How does a small protein hold on to a surface that is partly oily and partly charged? Hydrophobic side chains must be covered closely, while any polar group buried along the way needs a partner to replace the water it loses. That is the problem at this site on a STAS/SEC14 domain-containing protein from Hymenobacter, where helices, strands and loops meet. The binder is a nanobody, numbered sequentially along its chain, as is the target.

Target sequence: MPASFPTSIAEFVEFHYRPEQGVLTGRWLRPVSARELQQSYEALAAARPTRYWLLDLRRRGPASEDDTHWVLTEFVPGLAATLGGRVYLAFLVAAGHLSPEEQATGSPMVLDETAHVRLFTEETTALAWLNGRQHHDSA

Starting nanobody: QVQLQESGGGLVQPGGSLRLSCAASGFTHSSASMRWYRQAPGEEREFVAFIFQLFNYTNYADSVKGRFTISRDNGKNTLYLQMNSLKPEDTAVYFCVAITDDDGESWGQGTQVTVSS

A model of the two together, with the target as the first chain:
């Protein structure tokens, strides 16, 4: 239902859902404020409840330490609790942020009971990682 | 294969300071998160501090916040823990931990910190 994603939020974050893979994609279109960042996450979660997210940060601009803290310690655990399972987030970052070896496998950021968060520079690698997580969960 | 080696532990008086180091070898993910844990005798391992340098993000256990500082030298694959205003309750073996490519954890052997008058 495209009507569930607010037009005002669509000005700075693009929503897409891949039903074949069960992956929600959020792409920031420009740098955002702390308020816009929180609005982005809340709108994406409301648009399609899923535990498998691809988030394109390449145009978002830097997040403050407080914003990163809110995402990892408040938003993501709340999402996991609401959905009844661990959340998987693949962050797309610019190629220069990862070494060539890291680009091949991604770079792990968080590994705990509520979330696995991993950084990638290639969308196809990120989607492959998310798909592998879904297969493990559905077995 | 990731190998982690801690150093810098020892005996110190209350109120003193120590700086722990963790040298990583075989570690190909300079952007990956690293962390410190500790284990006091007869207790479970306890989270101490976490760093993810790419996002300039650190997080600390409440018991050490304001006294301990985690940092990382991106060029040397070395993790540090600066421990100030040490208390007897900080006595423990301190472990450096990294997440591996297969979403597992690699742990160092630990370095002993003893805070005693």
């Amino acid at each position: 239902m495209p009507a569930s994603f607010p037009t005002s939020i669509a000005e700075f974050v693009e929503f897409h859902y891949r039903p074949e893979q069960g992956v929600l994609t959020g792409r920031w279109l420009r740098p955002v404020s702390a308020r816009e960042l929180q609005q982005s996450y809340e709108a994406l979660a409301a648009a399609r409840p899923t535990r498998y997210w691809l988030l394109d940060l390449r145009r978002r601009g830097p997040a403050s330490e407080d914003d990163t803290h809110w995402v990892l310690t408040e938003f993501v655990p709340g999402l996991a609790a609401t959905l009844g399972g661990r959340v998987y987030l693949a962050f797309l970052v610019a190629a220069g942020h990862l070494s060539p070896e890291e680009q091949a496998t991604g770079s792990p950021m968080v590994l705990d009971e509520t979330a696995h968060v991993r950084l990638f520079t290639e969308e196809t690698t990120a989607l492959a990682w998310l798909n592998g997580r879904q297969h493990h969960d559905s077995a | 294969q990731v190998q982690l080696q801690e150093s810098g532990g020892g005996l110190v008086q209350p109120g003193g300071s120590l700086r722990l180091s963790c040298a990583a070898s075989g570690f190909t993910h300079s952007s990956a998160s690293m962390r410190w844990y500790r284990q006091a005798p007869g207790e479970e391992r306890e989270f101490v501090a976490f760093i993810f340098q790419l996002f300039n993000y650190t997080n600390y256990a409440d018991s050490v916040k304001g006294r301990f500082t985690i940092s990382r030298d991106n060029g040397k694959n070395t993790l540090y823990l600066q421990m100030n205003s040490l208390k007897p309750e900080d006595t423990a073996v301190y472990f450096c931990v990294a997440i591996t490519d297969d979403d597992g954890e690699s742990w160092g052997q630990g370095t002993q910190v003893t805070v005693s008058s």

Structures and outcomes alike are computed, with each mutation's effect inferred from a modelled interface and never measured. Every mutant is made from the best design so far, the incumbent, and compared with it.

What happens when F55L trades an aromatic ring in the binder's CDR2 for a branched side chain?

Prediction: The effect is positive, and this mutant becomes the incumbent. Leucine rests against the same target residues as phenylalanine, F91, M109 and L119, although the backbone of binder D101 loses its hydrogen bond to target R118. The smaller side chain may fit this hydrophobic patch more comfortably, but the contacts alone do not explain the gain.

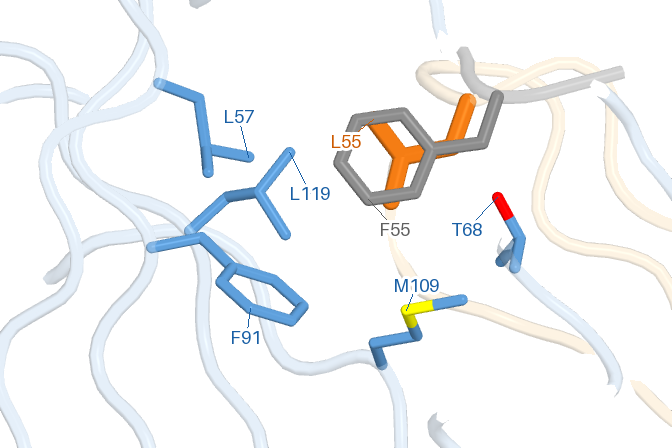
F55L beside target F91, M109 and L119, with the old side chain gray, the new one orange and target residues blue. In every panel, a dashed line is a polar contact in that particular model; the discussion ignores those that don't recur across predictions.

Next door in CDR2, what does N56S do?

Prediction: The effect is neutral, so the incumbent stays. Asparagine and serine both only graze target E65. Binder H29 loses its contact with target P108, at no evident net cost. Position 56 seems too peripheral for this exchange of small polar groups to matter.

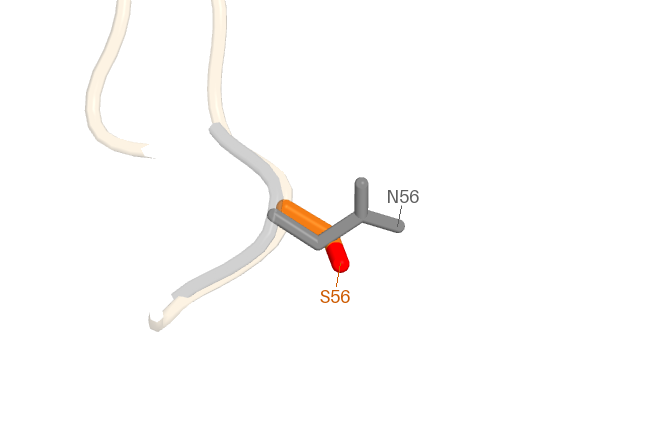
N56S, with no target residue close enough to be drawn.

How does the binder respond to Y57F, which removes a hydroxyl from CDR2?

Prediction: The effect is strongly negative. Tyrosine lies along a target helix, against E65, T68, H69 and L72, and hydrogen-bonds to H69. With phenylalanine, the binder can no longer be placed reliably. Since the ring remains, the hydroxyl and its bond are the likely missing piece.

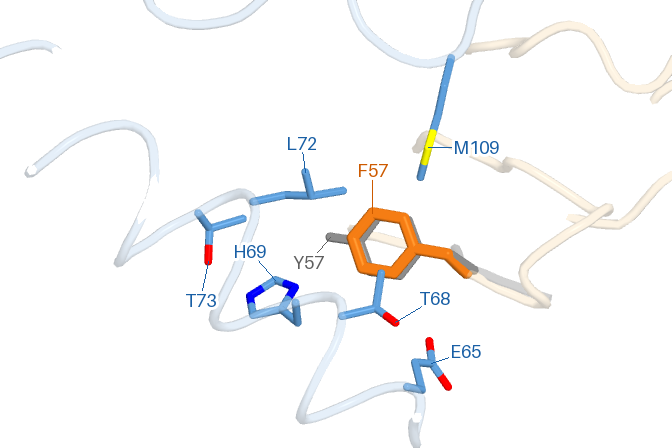
Y57F with target E65, T68, H69 and L72.

And what of adding a hydroxyl elsewhere in CDR2, with F50Y?

Prediction: This has a negative effect. Phenylalanine leans on target M109, whereas tyrosine hydrogen-bonds to that residue's backbone. Binder D103 also gains a hydrogen bond to target W129. The new bonds may not repay the lost nonpolar contact and the cost of taking a hydroxyl out of water.

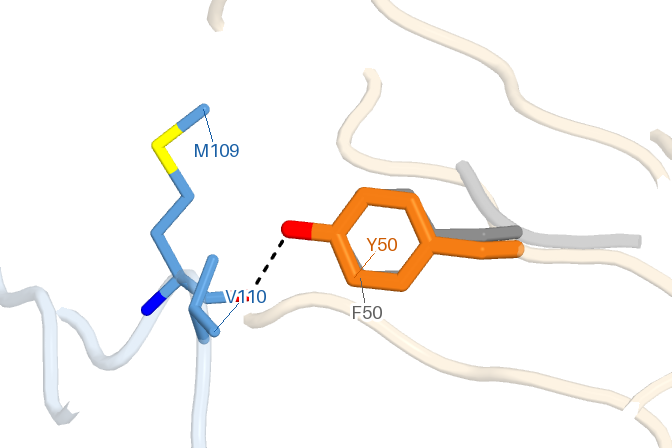
F50Y near target M109 and V110.

What follows when A32G removes a methyl group from CDR1?

Prediction: A large positive effect makes this mutant the incumbent, now carrying F55L and A32G. Alanine sits against target P108; glycine instead makes a backbone hydrogen bond to target S107. With no side chain and more backbone freedom, glycine plausibly lets the loop settle closer to the target strand.

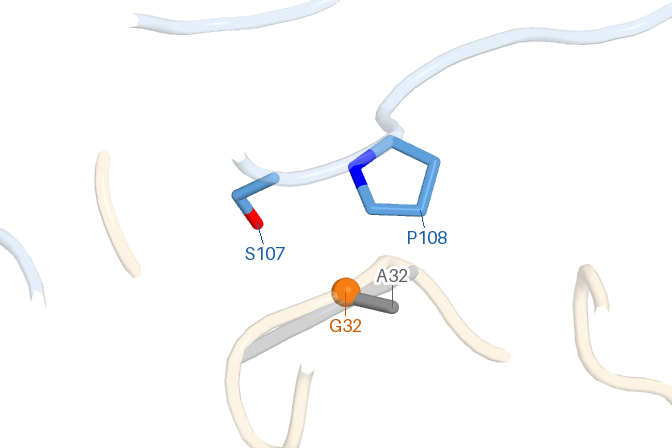
A32G beside target S107 and P108.

How does F50T, a small polar residue in place of a CDR2 ring, compare?

Prediction: The effect is negative and large. Phenylalanine's contact with target M109 disappears, and threonine finds no stable partner. In CDR1, hydrogen bonds from the S31 and G32 backbones to target S107 are lost, as is the one from S33 to the M109 backbone. Binder Y57 reaches target T73, and binder D101 and D102 form salt bridges with target R118, without making up the difference. Taken with F50Y, this suggests a preference for a wholly nonpolar ring.

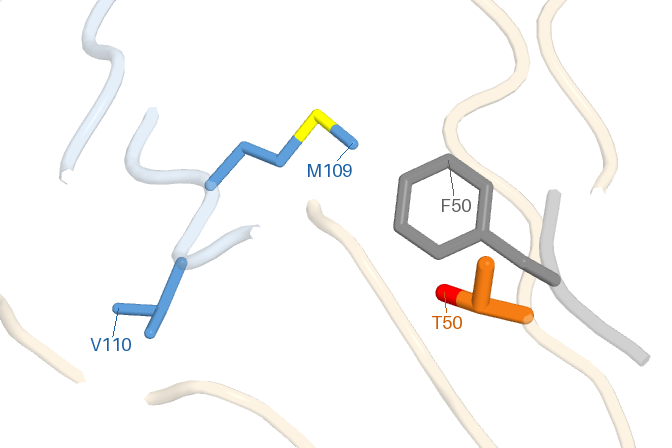
F50T with target M109 and V110.

In CDR3, what comes of replacing a carboxylate through D103T?

Prediction: The mutation has a strongly negative effect. Aspartate lies against target H116 and forms a salt bridge with R118, while threonine only brushes L111. Binder D102 steps in, pairing with target R118 and R133 and hydrogen-bonding to W129, but binder S31 loses its backbone bond to target S107. Recruiting the neighboring acid may pull the binder out of its preferred position.

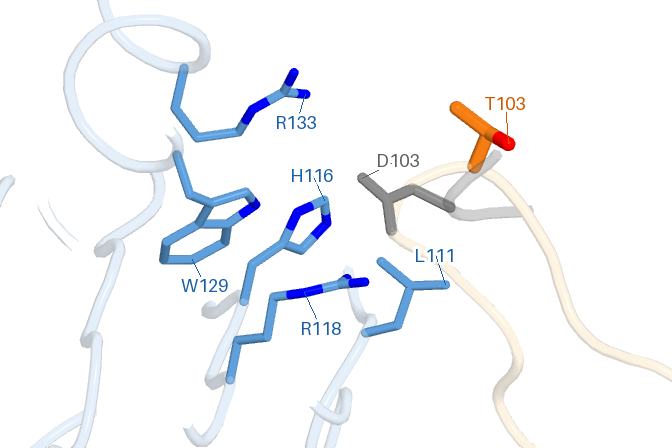
D103T among target L111, H116, R118, W129 and R133.

What does H29G, another glycine in CDR1, bring?

Prediction: The effect is sharply negative. Histidine rests on target P108, but glycine makes only glancing contact with target E102. Binder S31 and G32 lose their backbone bonds to target S107, and S33 loses its backbone pairing with P108. New hydrogen bonds from binder R35, D101 and D103 do not compensate. Because the N56S mutant loses the histidine's P108 contact harmlessly, the likelier cause is a change in the loop's shape.

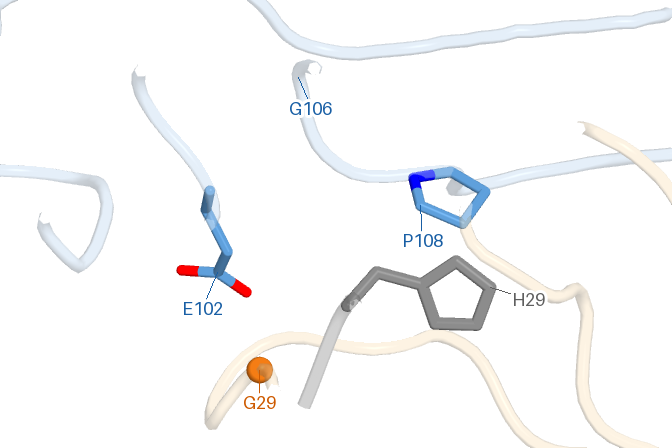
H29G near target E102, G106 and P108.

How does a larger hydrophobic residue fare in CDR3, with I99F?

Prediction: It has a large negative effect. Isoleucine spans target P108, V110 and L111, whereas phenylalanine keeps only L111. Binder L54 gains contact with target H97, to no net benefit. A flat, rigid ring apparently follows this stretch of strand less well than a branched chain does.

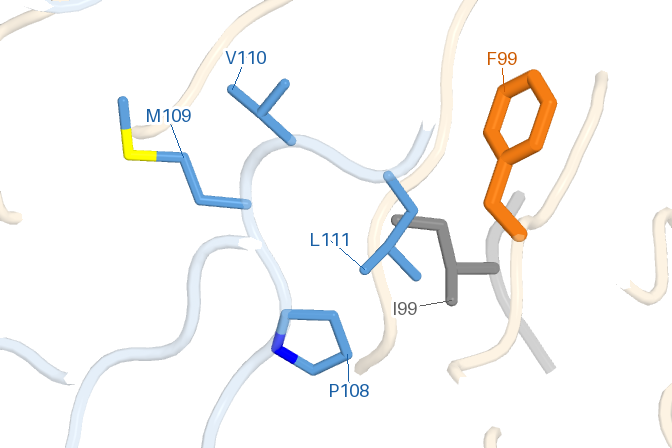
I99F alongside target P108, V110 and L111.

What if CDR3 keeps the shape of aspartate but drops its charge, through D103N?

Prediction: The effect is strongly negative. The salt bridge to target R118 is gone, and asparagine has only marginal contact with target L111 and H116. Binder D102 again takes up R118. Since both neutral replacements fare poorly, the evidence points to a need for negative charge at position 103 itself.

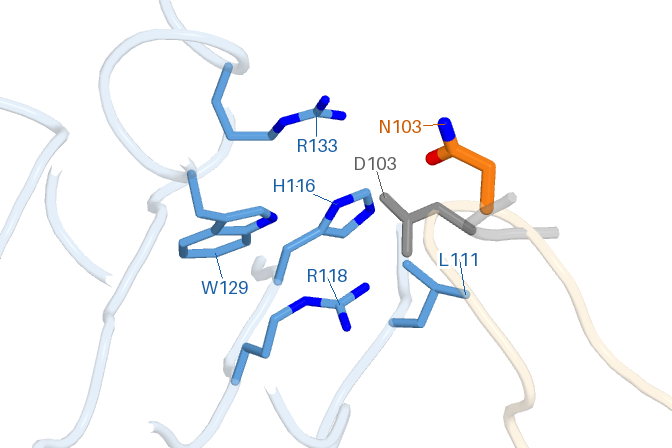
D103N with target L111, H116 and R118.

What is the result of F52L, another exchange of ring for leucine in CDR2?

Prediction: A large negative effect results. Phenylalanine bridges target M109 and L119, while leucine reaches only M109. Binder F50 also leaves M109, and S31 loses its backbone bond to target S107, despite new contacts for binder H29, D101 and D103. The exchange that helps at position 55 seems to leave the hydrophobic cluster underfilled here.

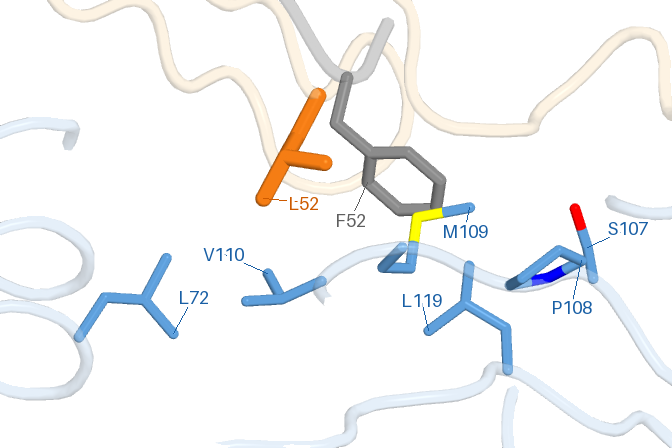
F52L near target M109 and L119.

And the reverse exchange in CDR2, L54F?

Prediction: Here too the effect is strongly negative. Leucine contacts target L119; phenylalanine keeps that and adds V93 and H97, and binder H29 reaches target E102. However, binder L55 parts from target F91, and S31 loses its backbone bond to target S107. The ring may win its own contacts by wedging the rest of the binder out of place.

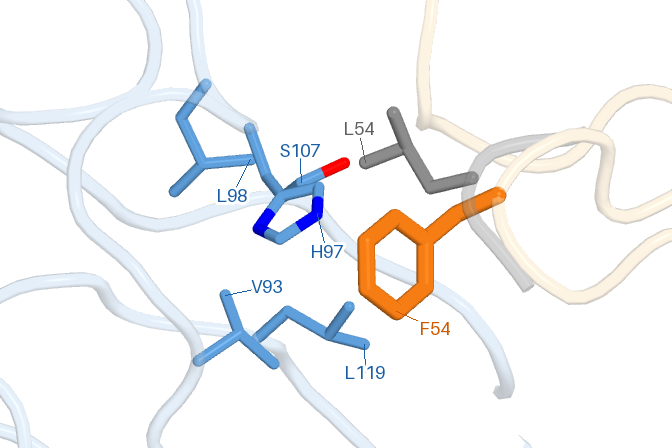
L54F with target V93, H97 and L119.

What happens when R35W swaps a charge at the end of CDR1 for a bulky aromatic group?

Prediction: The effect is negative by a wide margin. Arginine only skims target L111, tryptophan keeps no consistent target contact, and binder L55 loses target F91. These small changes hardly explain so large an effect. Arginine may instead support the binder's own loops.

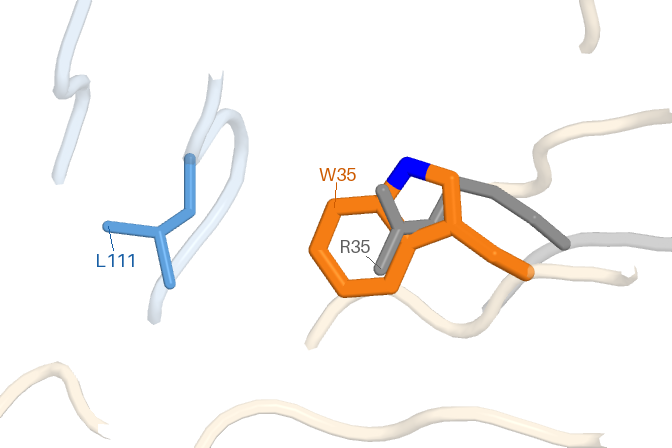
R35W near target L111.

How does S31N, one polar residue for another in CDR1, turn out?

Prediction: Its effect is strongly negative. Serine hydrogen-bonds to target E102 and S107 through both backbone and side chain. Asparagine keeps the backbone bonds and both bonds to and presses against E102, but its side chain misses S107. Binder D103 gains a hydrogen bond to target H116. The spot appears suited to a short hydroxyl that can serve E102 and S107 together.

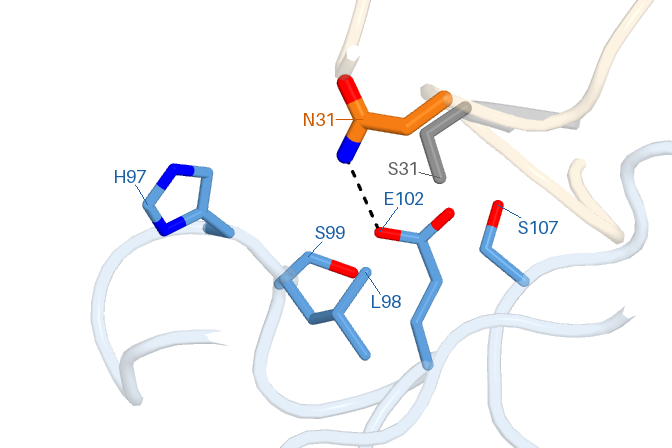
S31N with target E102 and S107.

What does a long, positively charged side chain do in CDR2, with Y57R?

Prediction: The effect is large and negative. In the incumbent, tyrosine contacts target T68, H69, L72 and M109 and hydrogen-bonds to H69. With arginine, no dependable binding arrangement emerges, even with the acidic target E65 nearby. A flexible, charged chain is probably a poor substitute for a ring bearing a precisely placed hydroxyl.

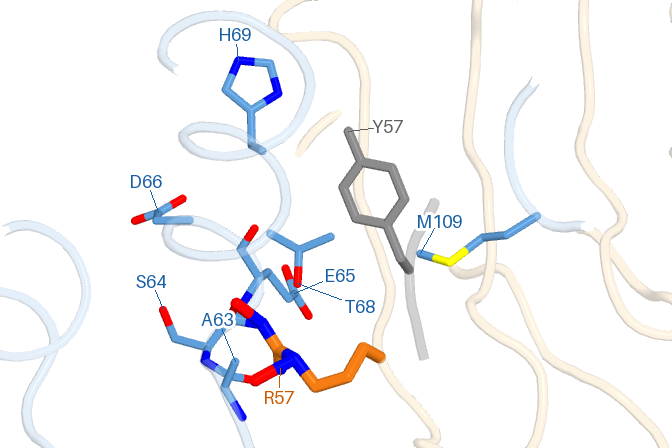
Y57R beside target E65, T68, H69 and M109.

What about a short, neutral amide at the same position, Y57N?

Prediction: A strongly negative effect follows, and the binder's placement is again uncertain. Asparagine can form hydrogen bonds, but probably lacks the reach and surface to replace tyrosine against target H69 and L72. Together, the replacements tried here suggest that ring and hydroxyl are both needed.

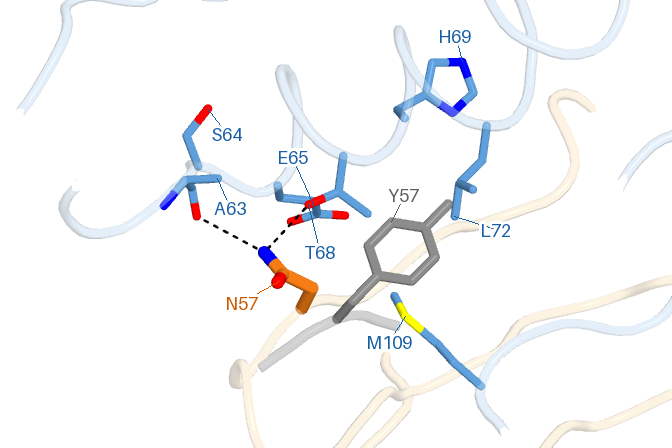
Y57N with target T68, H69, L72 and M109.

How does the binder take F52T, which puts a small hydroxyl-bearing residue in CDR2?

Prediction: The effect is heavily negative. Phenylalanine covers target M109 and L119, but the threonine mutant yields no trustworthy complex from which to read contacts. As with leucine, the inference is that a smaller side chain cannot fill the ring's space.

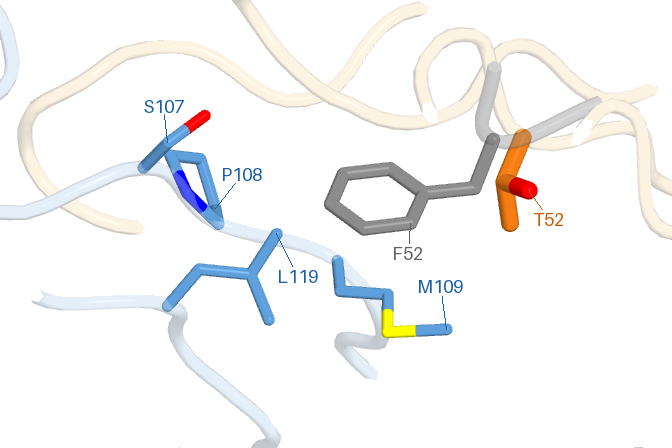
F52T near target P108, M109 and L119.

The best design overall carries F55L and A32G. Its interface is confidently modelled, and its predicted improvement over the start is large.

Final nanobody: QVQLQESGGGLVQPGGSLRLSCAASGFTHSSGSMRWYRQAPGEEREFVAFIFQLLNYTNYADSVKGRFTISRDNGKNTLYLQMNSLKPEDTAVYFCVAITDDDGESWGQGTQVTVSS

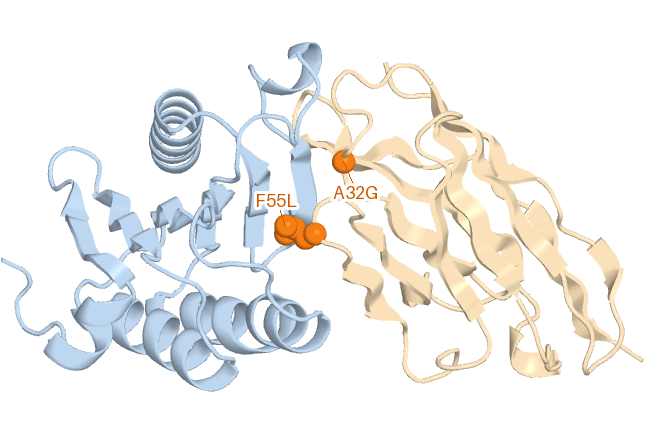
The final complex, with the target pale blue, the binder pale orange and the side chains changed from the start shown as orange spheres.

What, then, does this target want from a binder? The predictions favor a closely fitted hydrophobic cluster over target F91, M109 and L119, with phenylalanine at binder positions 50 and 52 and leucine at 54 and 55. A branched isoleucine at 99 covers target P108, V110 and L111.

Around that cluster, they favor specific polar partners. Binder S31, G32 and S33 hydrogen-bond to target E102 and the strand from S107 to M109, with H29 probably helping to shape the loop. Tyrosine at 57 supplies a ring and hydroxyl for the helix around target H69, while binder T58 bonds to E65. Aspartate at 103 answers the charge of target R118. Arginine at 35 is best kept, for unclear reasons, while position 56 accepts asparagine or serine.

The predictions argue against shrinking the rings at 50 and 52, adding polarity at 50, enlarging 31, 54 or 99, and neutralizing 103. New contacts alone are a poor guide, since several mutants gain them while losing the hydrogen bonds that hold CDR1 against the target strand.